# Tuning a minibinder against ribosomal protein bS6

Our target is bS6, a protein of the small subunit of the bacterial ribosome. The site is a sheet surface bordered by loops, mixing nonpolar and aromatic side chains with charged ones.

Here is the target: MAKPRIYETTWILKPDVTEEDKAKVLERVTGILTEAGGEIRRQDEWGRRRLAYPIDKQNHGIYIYLRYVAPGEVIQEIERRLRLMDAVLKFLTVKLEEERDIVFGAEGAYVPSESEEDEDDEDDEDDDD

And here is our starting binder, 67 residues long: NRELYYQALRVLFMEEAATPDDIISMEELKDENGDVYFRVLLRYYDDGEEKTQTVKAYPEKGKVIPQ

Predicted structure:
């Protein structure tokens, strides 16, 4: 009985993938999430970026970002599936302590949404904790 | 400093496509302005040959500076 946690998984696709292949990767990941009772919180394409060094002879990659809530055991299945997909060059999953917007450097050009703040967890414990 | 460590991992992936498996060493430091950064020794492959590079990862600024 694992408690749901907030995660983000970012994966890098080969730059010449078709839109169909890109969608297939996303559908596979999100399918695993929904089957496990997870909830998608944010989905973005951070765009095509030059890699600092080649990966599998690719000098560019397309970055896809997904933030979600899920039991931690589902991460293993998502990453296993990502590792099997030829279109995927690399991926990273990070556990978030709190759900808030993250600002990357100017080269990223992407700024995660700052719509609804999950305030500090201390606001909820003022009452008796 | 666990939160800064996770933020640094995220920045390293964004800017260097580096994952934890690519990190040989990672040391938390502060620069002269008091900004926290990580000195990271990264492994990468160039035409099948393993190579290394040292970078500074600034988790709070979202930047990686090659050394």
């Amino acid at each position: 009985m694992a408690k749901p946690r907030i995660y983000e998984t970012t994966w890098i696709l080969k730059p010449d993938v078709t839109e169909e292949d890109k969608a297939k990767v996303l559908e596979r990941v999100t399918g695993i999430l929904t089957e496990a009772g997870g909830e998608i919180r944010r989905q973005d394409e951070w765009g095509r970026r030059r890699l600092a060094y080649p990966i599998d002879k690719q000098n560019h990659g397309i970055y896809i970002y997904l933030r979600y809530v899920a039991p931690g055991e589902v991460i293993q299945e998502i990453e296993r599936r990502l590792r099997l997909m030829d279109a995927v060059l690399k991926f990273l999953t990070v556990k978030l302590e709190e759900e808030r917007d993250i600002v990357f450097g100017a080269e990223g050009a992407y700024v995660p949404s700052e719509s609804e703040e999950d305030e500090d967890d201390e606001d909820d414990e003022d009452d008796d904790d | 400093n666990r939160e800064l460590y996770y933020q640094a991992l995220r920045v390293l992936f964004m800017e260097e496509a580096a994952t934890p498996d690519d990190i040989i060493s990672m040391e938390e430091l502060k620069d002269e302005n008091g900004d926290v950064y990580f000195r990271v020794l990264l492994r990468y492959y160039d035409d099948g040959e393993e190579k290394t590079q040292t970078v500074k990862a600034y988790p709070e600024k979202g930047k990686v500076i090659p050394q």

Every structure and outcome here is computed, so treat it as plausible but untested. Each mutant is built on, and compared with, the best design so far, and mutations are always in the binder.

## M14P

We begin in the binder's first helix, where M14 lies against target W46, R49, Y63 and F104, with backbone hydrogen bonds to R49 and Y63. The predicted outcome of proline here is a large loss of engagement. No reliable complex emerges. Proline shortens the side chain and constrains the backbone, which this sequence may not accommodate.

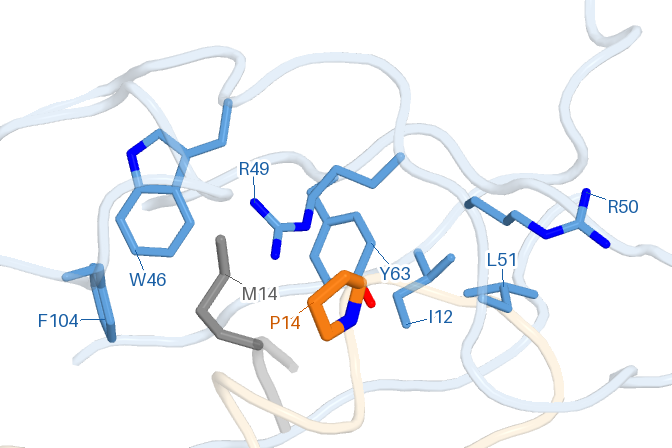
M14P laid onto the earlier pose, with the old side chain gray, the new one orange, and target residues including W46, Y63 and F104 blue. Here and below, any dashes link polar atoms that lie close in one sampled model; the discussion ignores those that don't recur across predictions.

## A17R

Binder A17, in a loop, hydrogen-bonds through its backbone to target K90. With arginine there, the complex is predicted to be far less stable. The binder finds no dependable position, perhaps because a long, charged side chain cannot fit.

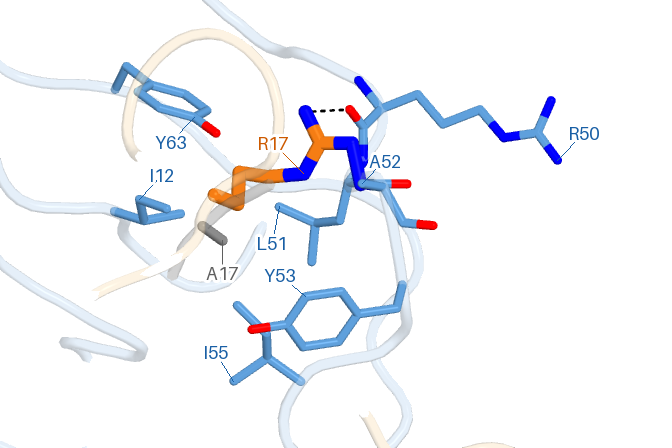
A17R near target I12, Y53, I55 and Y63.

## E3D+Q7L+F13L+Y44H

On the binder helix, E3 forms a salt bridge with target R100, Q7 grazes it, and F13 nestles among target T10, I12, Y63, K90, F91 and L92. Binder Y44, on the second strand, meets target Y53. These four mutations are expected to weaken binding greatly. No trustworthy arrangement remains, and we cannot single out a cause.

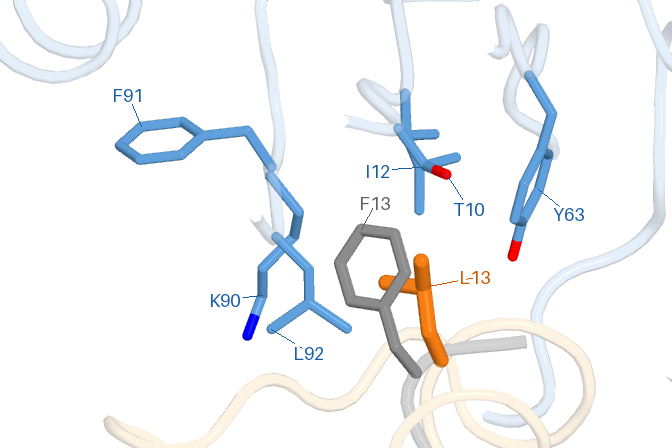
F13L among target T10, I12, F91 and L92.

## F13V+M14Q

Here both broad contacts of the helix change: binder F13, near target I12 and L92, and binder M14, near target W46 and F104. The computed outcome is a large loss, with no convincing docking. A smaller valine and a polar glutamine probably cover this nonpolar surface poorly.

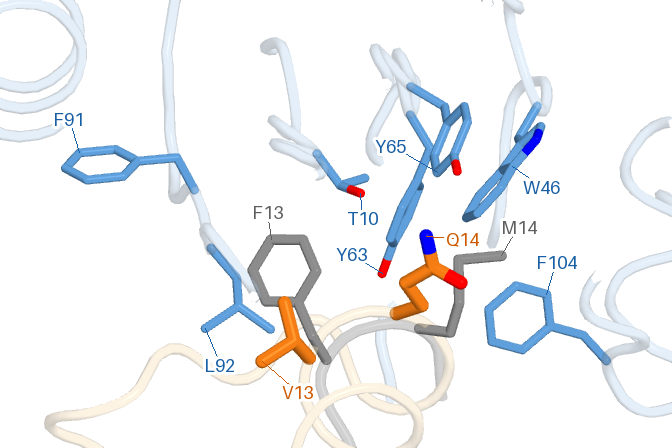
F13V+M14Q laid onto the earlier pose, near target W46, Y63, L92 and F104.

## F13K+E15D

Now lysine replaces the well-packed ring of binder F13, while binder E15, salt-bridged to target R49, is shortened. With this pair, the modelled complex is far less stable. Its geometry is uncertain, but burying a charge in a largely nonpolar patch is a likely cost.

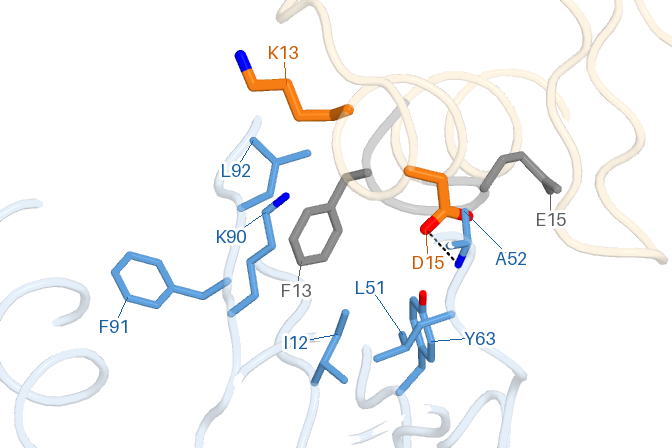
F13K+E15D near target I12, A52, Y63 and K90.

## Y6K+E15Y

On the helix, binder Y6 rests on target V94, and binder E15 pairs with target R49. These mutations are expected to improve binding, and we carry both forward.

Binder K6 still touches target V94, and adds a hydrogen bond to the target's K95 backbone and a salt bridge to its E97. Binder Y15 only brushes target R49 and A52, and the salt bridges to target R49 and R100 disappear. Lysine's nonpolar stem and charged tip plausibly suit this spot, though neither mutation is tested alone.

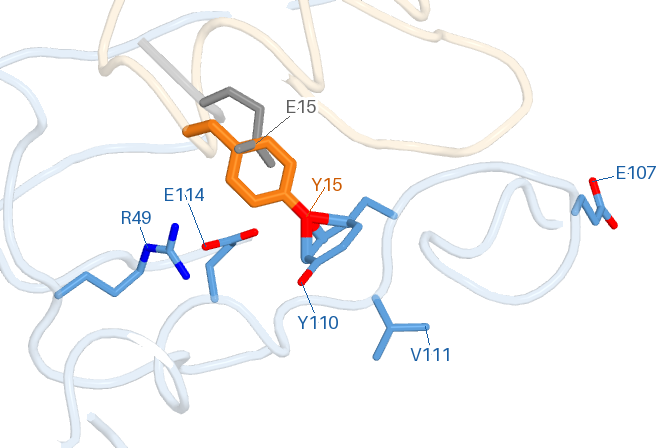
E15Y with target R49, Y110 and V111.

## R10I+V11T+A18L+E60D

Binder R10 reaches from the helix across target E8, V94 and I102, forming a salt bridge with E8. Binder A18, in a loop, skims target Y53 and K90, while binder V11 and E60 have no regular partners. The predicted outcome is a large loss, without a credible bound structure. Removing arginine's reach and charge may contribute.

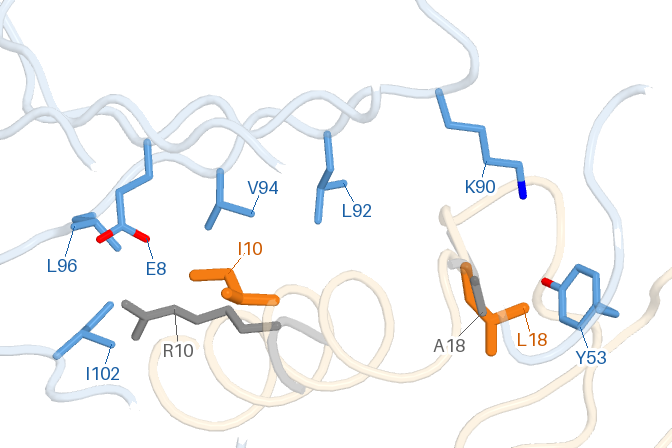
R10I and A18L with target E8, Y53, V94 and I102.

## Q7E+Y15Q+P59V+E60V

Binder Q7 lightly contacts target I102, binder Y15 brushes target R49 and A52, and the binder's loop residues P59 and E60 make no lasting contact. With all four mutations, we predict a far less stable complex.

Binder E7 gains a salt bridge to target R100, yet the binder shifts and its R10 leaves target V94. An added charge pair apparently cannot offset the other changes.

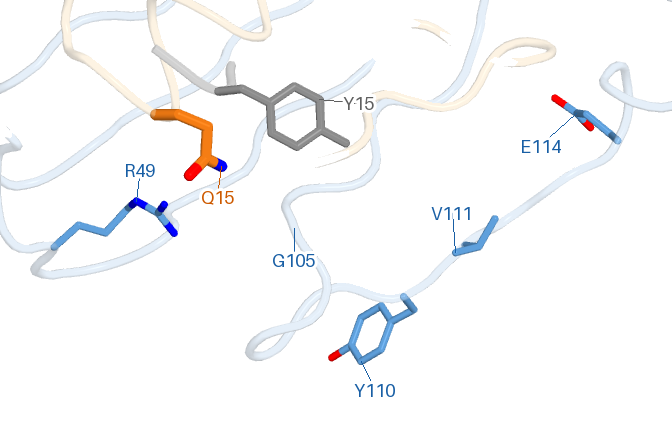
Y15Q with target R49, G105 and Y110.

## F13W

This mutant enlarges only binder F13, in its pocket around target I12, Y63 and L92. Tryptophan is expected to weaken binding sharply. It keeps most of the pocket contacts but loses target Y63. Meanwhile binder K6 comes off target V94, and binder T19 meets target L92. The larger ring probably disturbs how the helix sits.

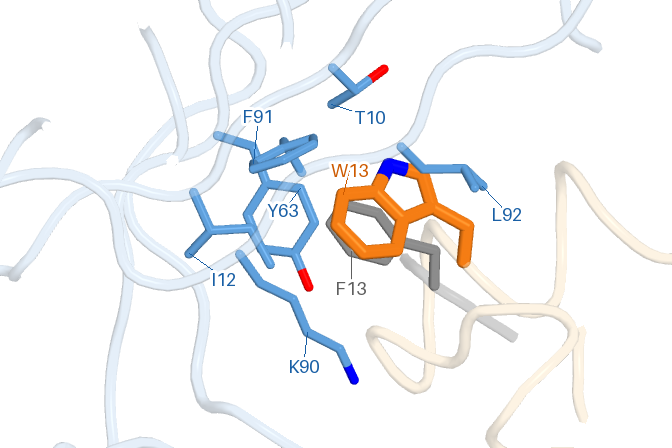
F13W among target T10, I12, Y63 and L92.

## F13Q+K63L

Binder F13 fills that same pocket, while binder K63, on the fourth strand, has no consistent partner. The modelled outcome is a large loss of engagement.

Binder Q13 retains only target L92. The binder moves, its M14 picks up target E8, Y65 and V94, and its K6 loses its contacts. This suggests that the phenyl ring holds the helix in register.

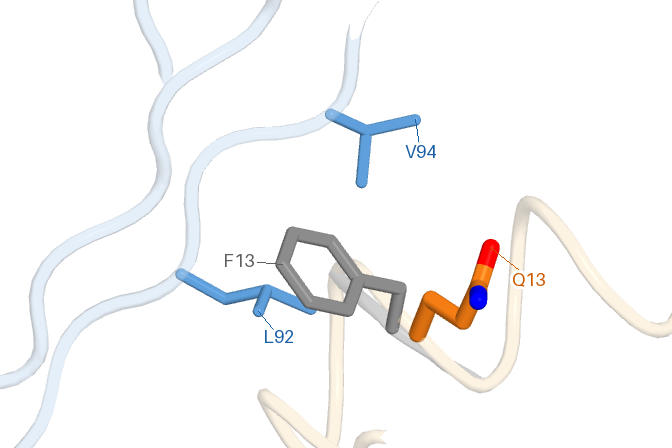
F13Q, with the old binder laid onto the new pose, beside target L92 and V94.

## P59N

Binder P59 sits in a loop without a lasting target contact. With asparagine there, the complex is predicted to be less stable. The new residue just grazes target V103, and the contacts do not explain the loss.

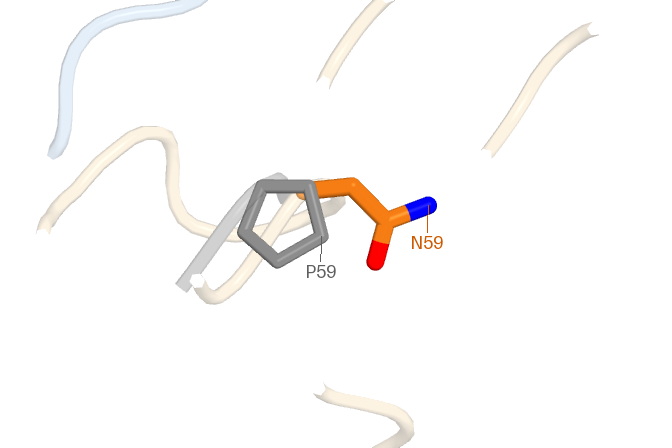
P59N, with no target residue close enough to be drawn.

## E16Y

At the helix end, binder E16 makes a backbone hydrogen bond to target Y53. Tyrosine is expected to improve binding, and we keep it. Binder Y16 now lies against target A52 and Y53. This mutation stands alone, so it earns the credit, probably because a ring covers this loop better than a carboxylate does.

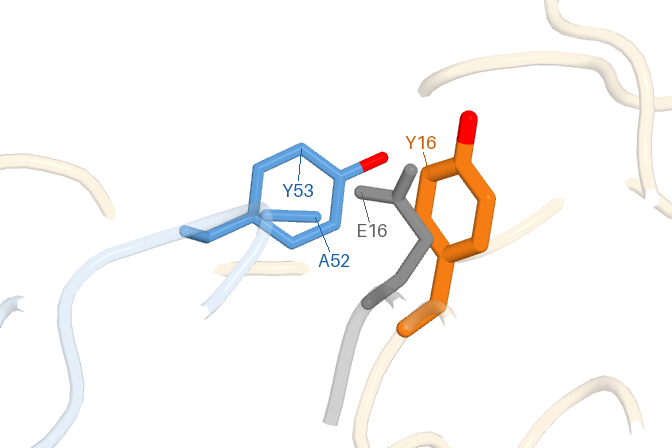
E16Y beside target A52 and Y53.

## F13N+A17M

Binder F13 contacts target T10, I12, K90, F91 and L92, and the backbone of binder A17 bonds to target K90. The computed outcome is a large loss, leaving no well-defined complex. A small polar residue in the pocket, extra bulk in the loop, or both could be responsible.

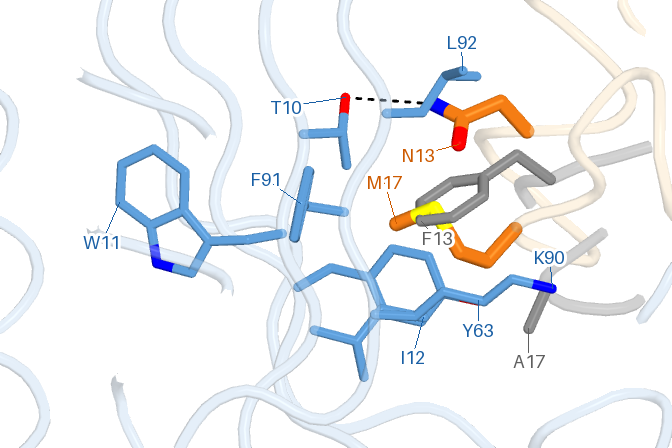
F13N+A17M near target T10, I12, K90 and L92.

## R2H+Q7R+L9F+Y44Q

Binder R2 and Q7 currently lack stable partners, binder L9 skims target L92, and binder Y44 leans on target Y53. Given these mutations, the modelled complex is far less stable.

Binder F9 and Q44 keep those contacts, but binder R7 approaches the similarly positive target R100. The binder shifts, and its G62 loses a backbone hydrogen bond with target G105. Repulsion may contribute, although the mutant with glutamate at this position also fares poorly.

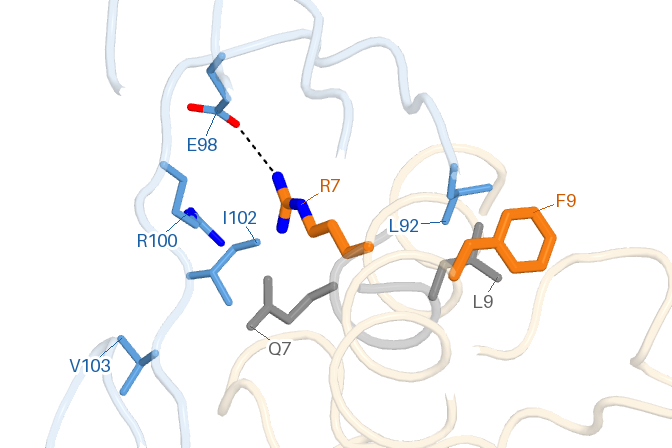
Q7R and L9F near target L92, R100 and I102.

## V11L+L12I+M14P+V55I

On the helix, binder V11 grazes target F104, and binder M14 covers target W46, R49, Y63 and F104. Binder L12 and the third strand's V55 have no persistent contacts. The combination is expected to improve binding, and all four mutations stay.

Binder L11 now presses on target F104. Binder P14 contacts target W46 and F104 and keeps the backbone bond to target Y63. Binder P20 loosens from target L92, and binder Q53 loses a hydrogen bond to target Y53.

Recall that M14P alone is a large predicted loss in the starting binder. Perhaps leucine supplies packing that proline lacks, but the other accumulated mutations could matter too.

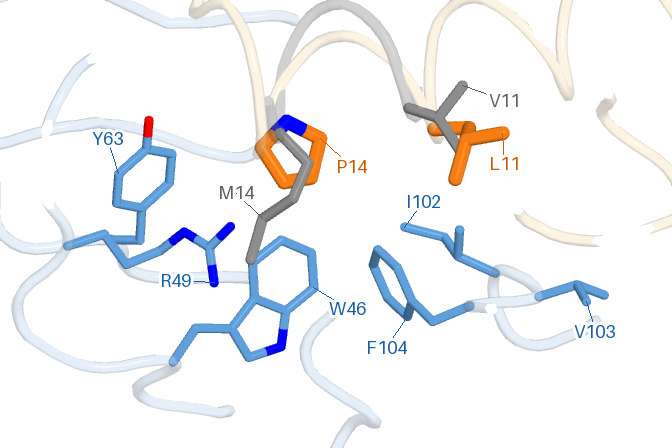
V11L and M14P with target W46, Y63 and F104.

## P20R

Binder P20, in a loop, now only brushes target L92. The predicted outcome of arginine is essentially no change, so we keep proline. Binder R20 hydrogen-bonds to the backbone of target T93, a gain perhaps offset by the cost of ordering a flexible side chain.

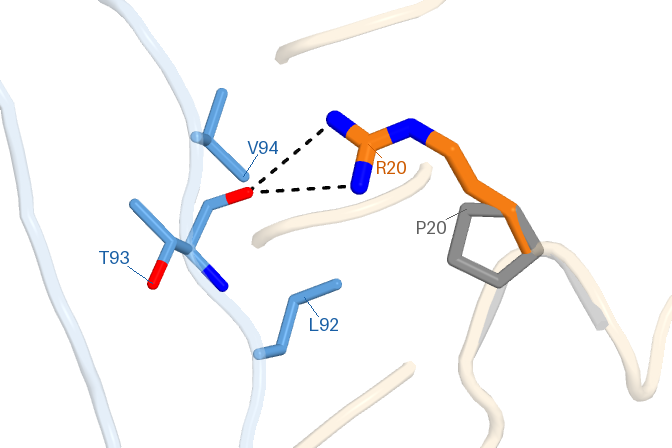
P20R beside target L92, T93 and V94.

## The resulting design

The overall best carries Y6K+V11L+L12I+M14P+E15Y+E16Y+V55I. It is predicted to bind far better than the start, through a confidently modelled interface.

Here is its sequence: NRELYKQALRLIFPYYAATPDDIISMEELKDENGDVYFRVLLRYYDDGEEKTQTIKAYPEKGKVIPQ

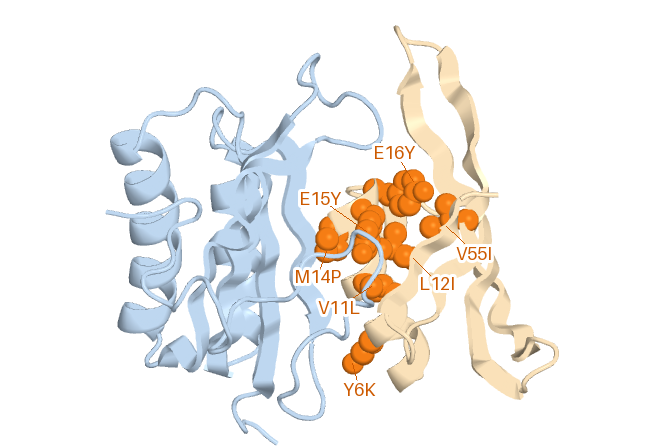
The whole final complex, with the target pale blue, the binder pale orange and the mutated side chains as orange spheres.

## What bS6 wants from a binder

The predictions favor a helix anchored by binder F13 in the pocket around target I12 and L92. Nearby, they favor nonpolar packing on target F104 and W46, supplied here by binder L11 and P14, with binder Y15 also reaching F104. An aromatic ring at binder position 16 suits target A52 and Y53.

Around that core, the favored design pairs the long, positive binder K6 and R10 with target E97 and E8, and binder D22 with target K90. It retains binder Y44 against target Y53, and backbone bonds from binder A17 and G62 to target K90 and G105.

Above all, the predictions argue against replacing binder F13, since every mutant that does so fares far worse. They also disfavor bulk at binder position 17, asparagine at 59, and proline at 14 without a supporting sequence around it.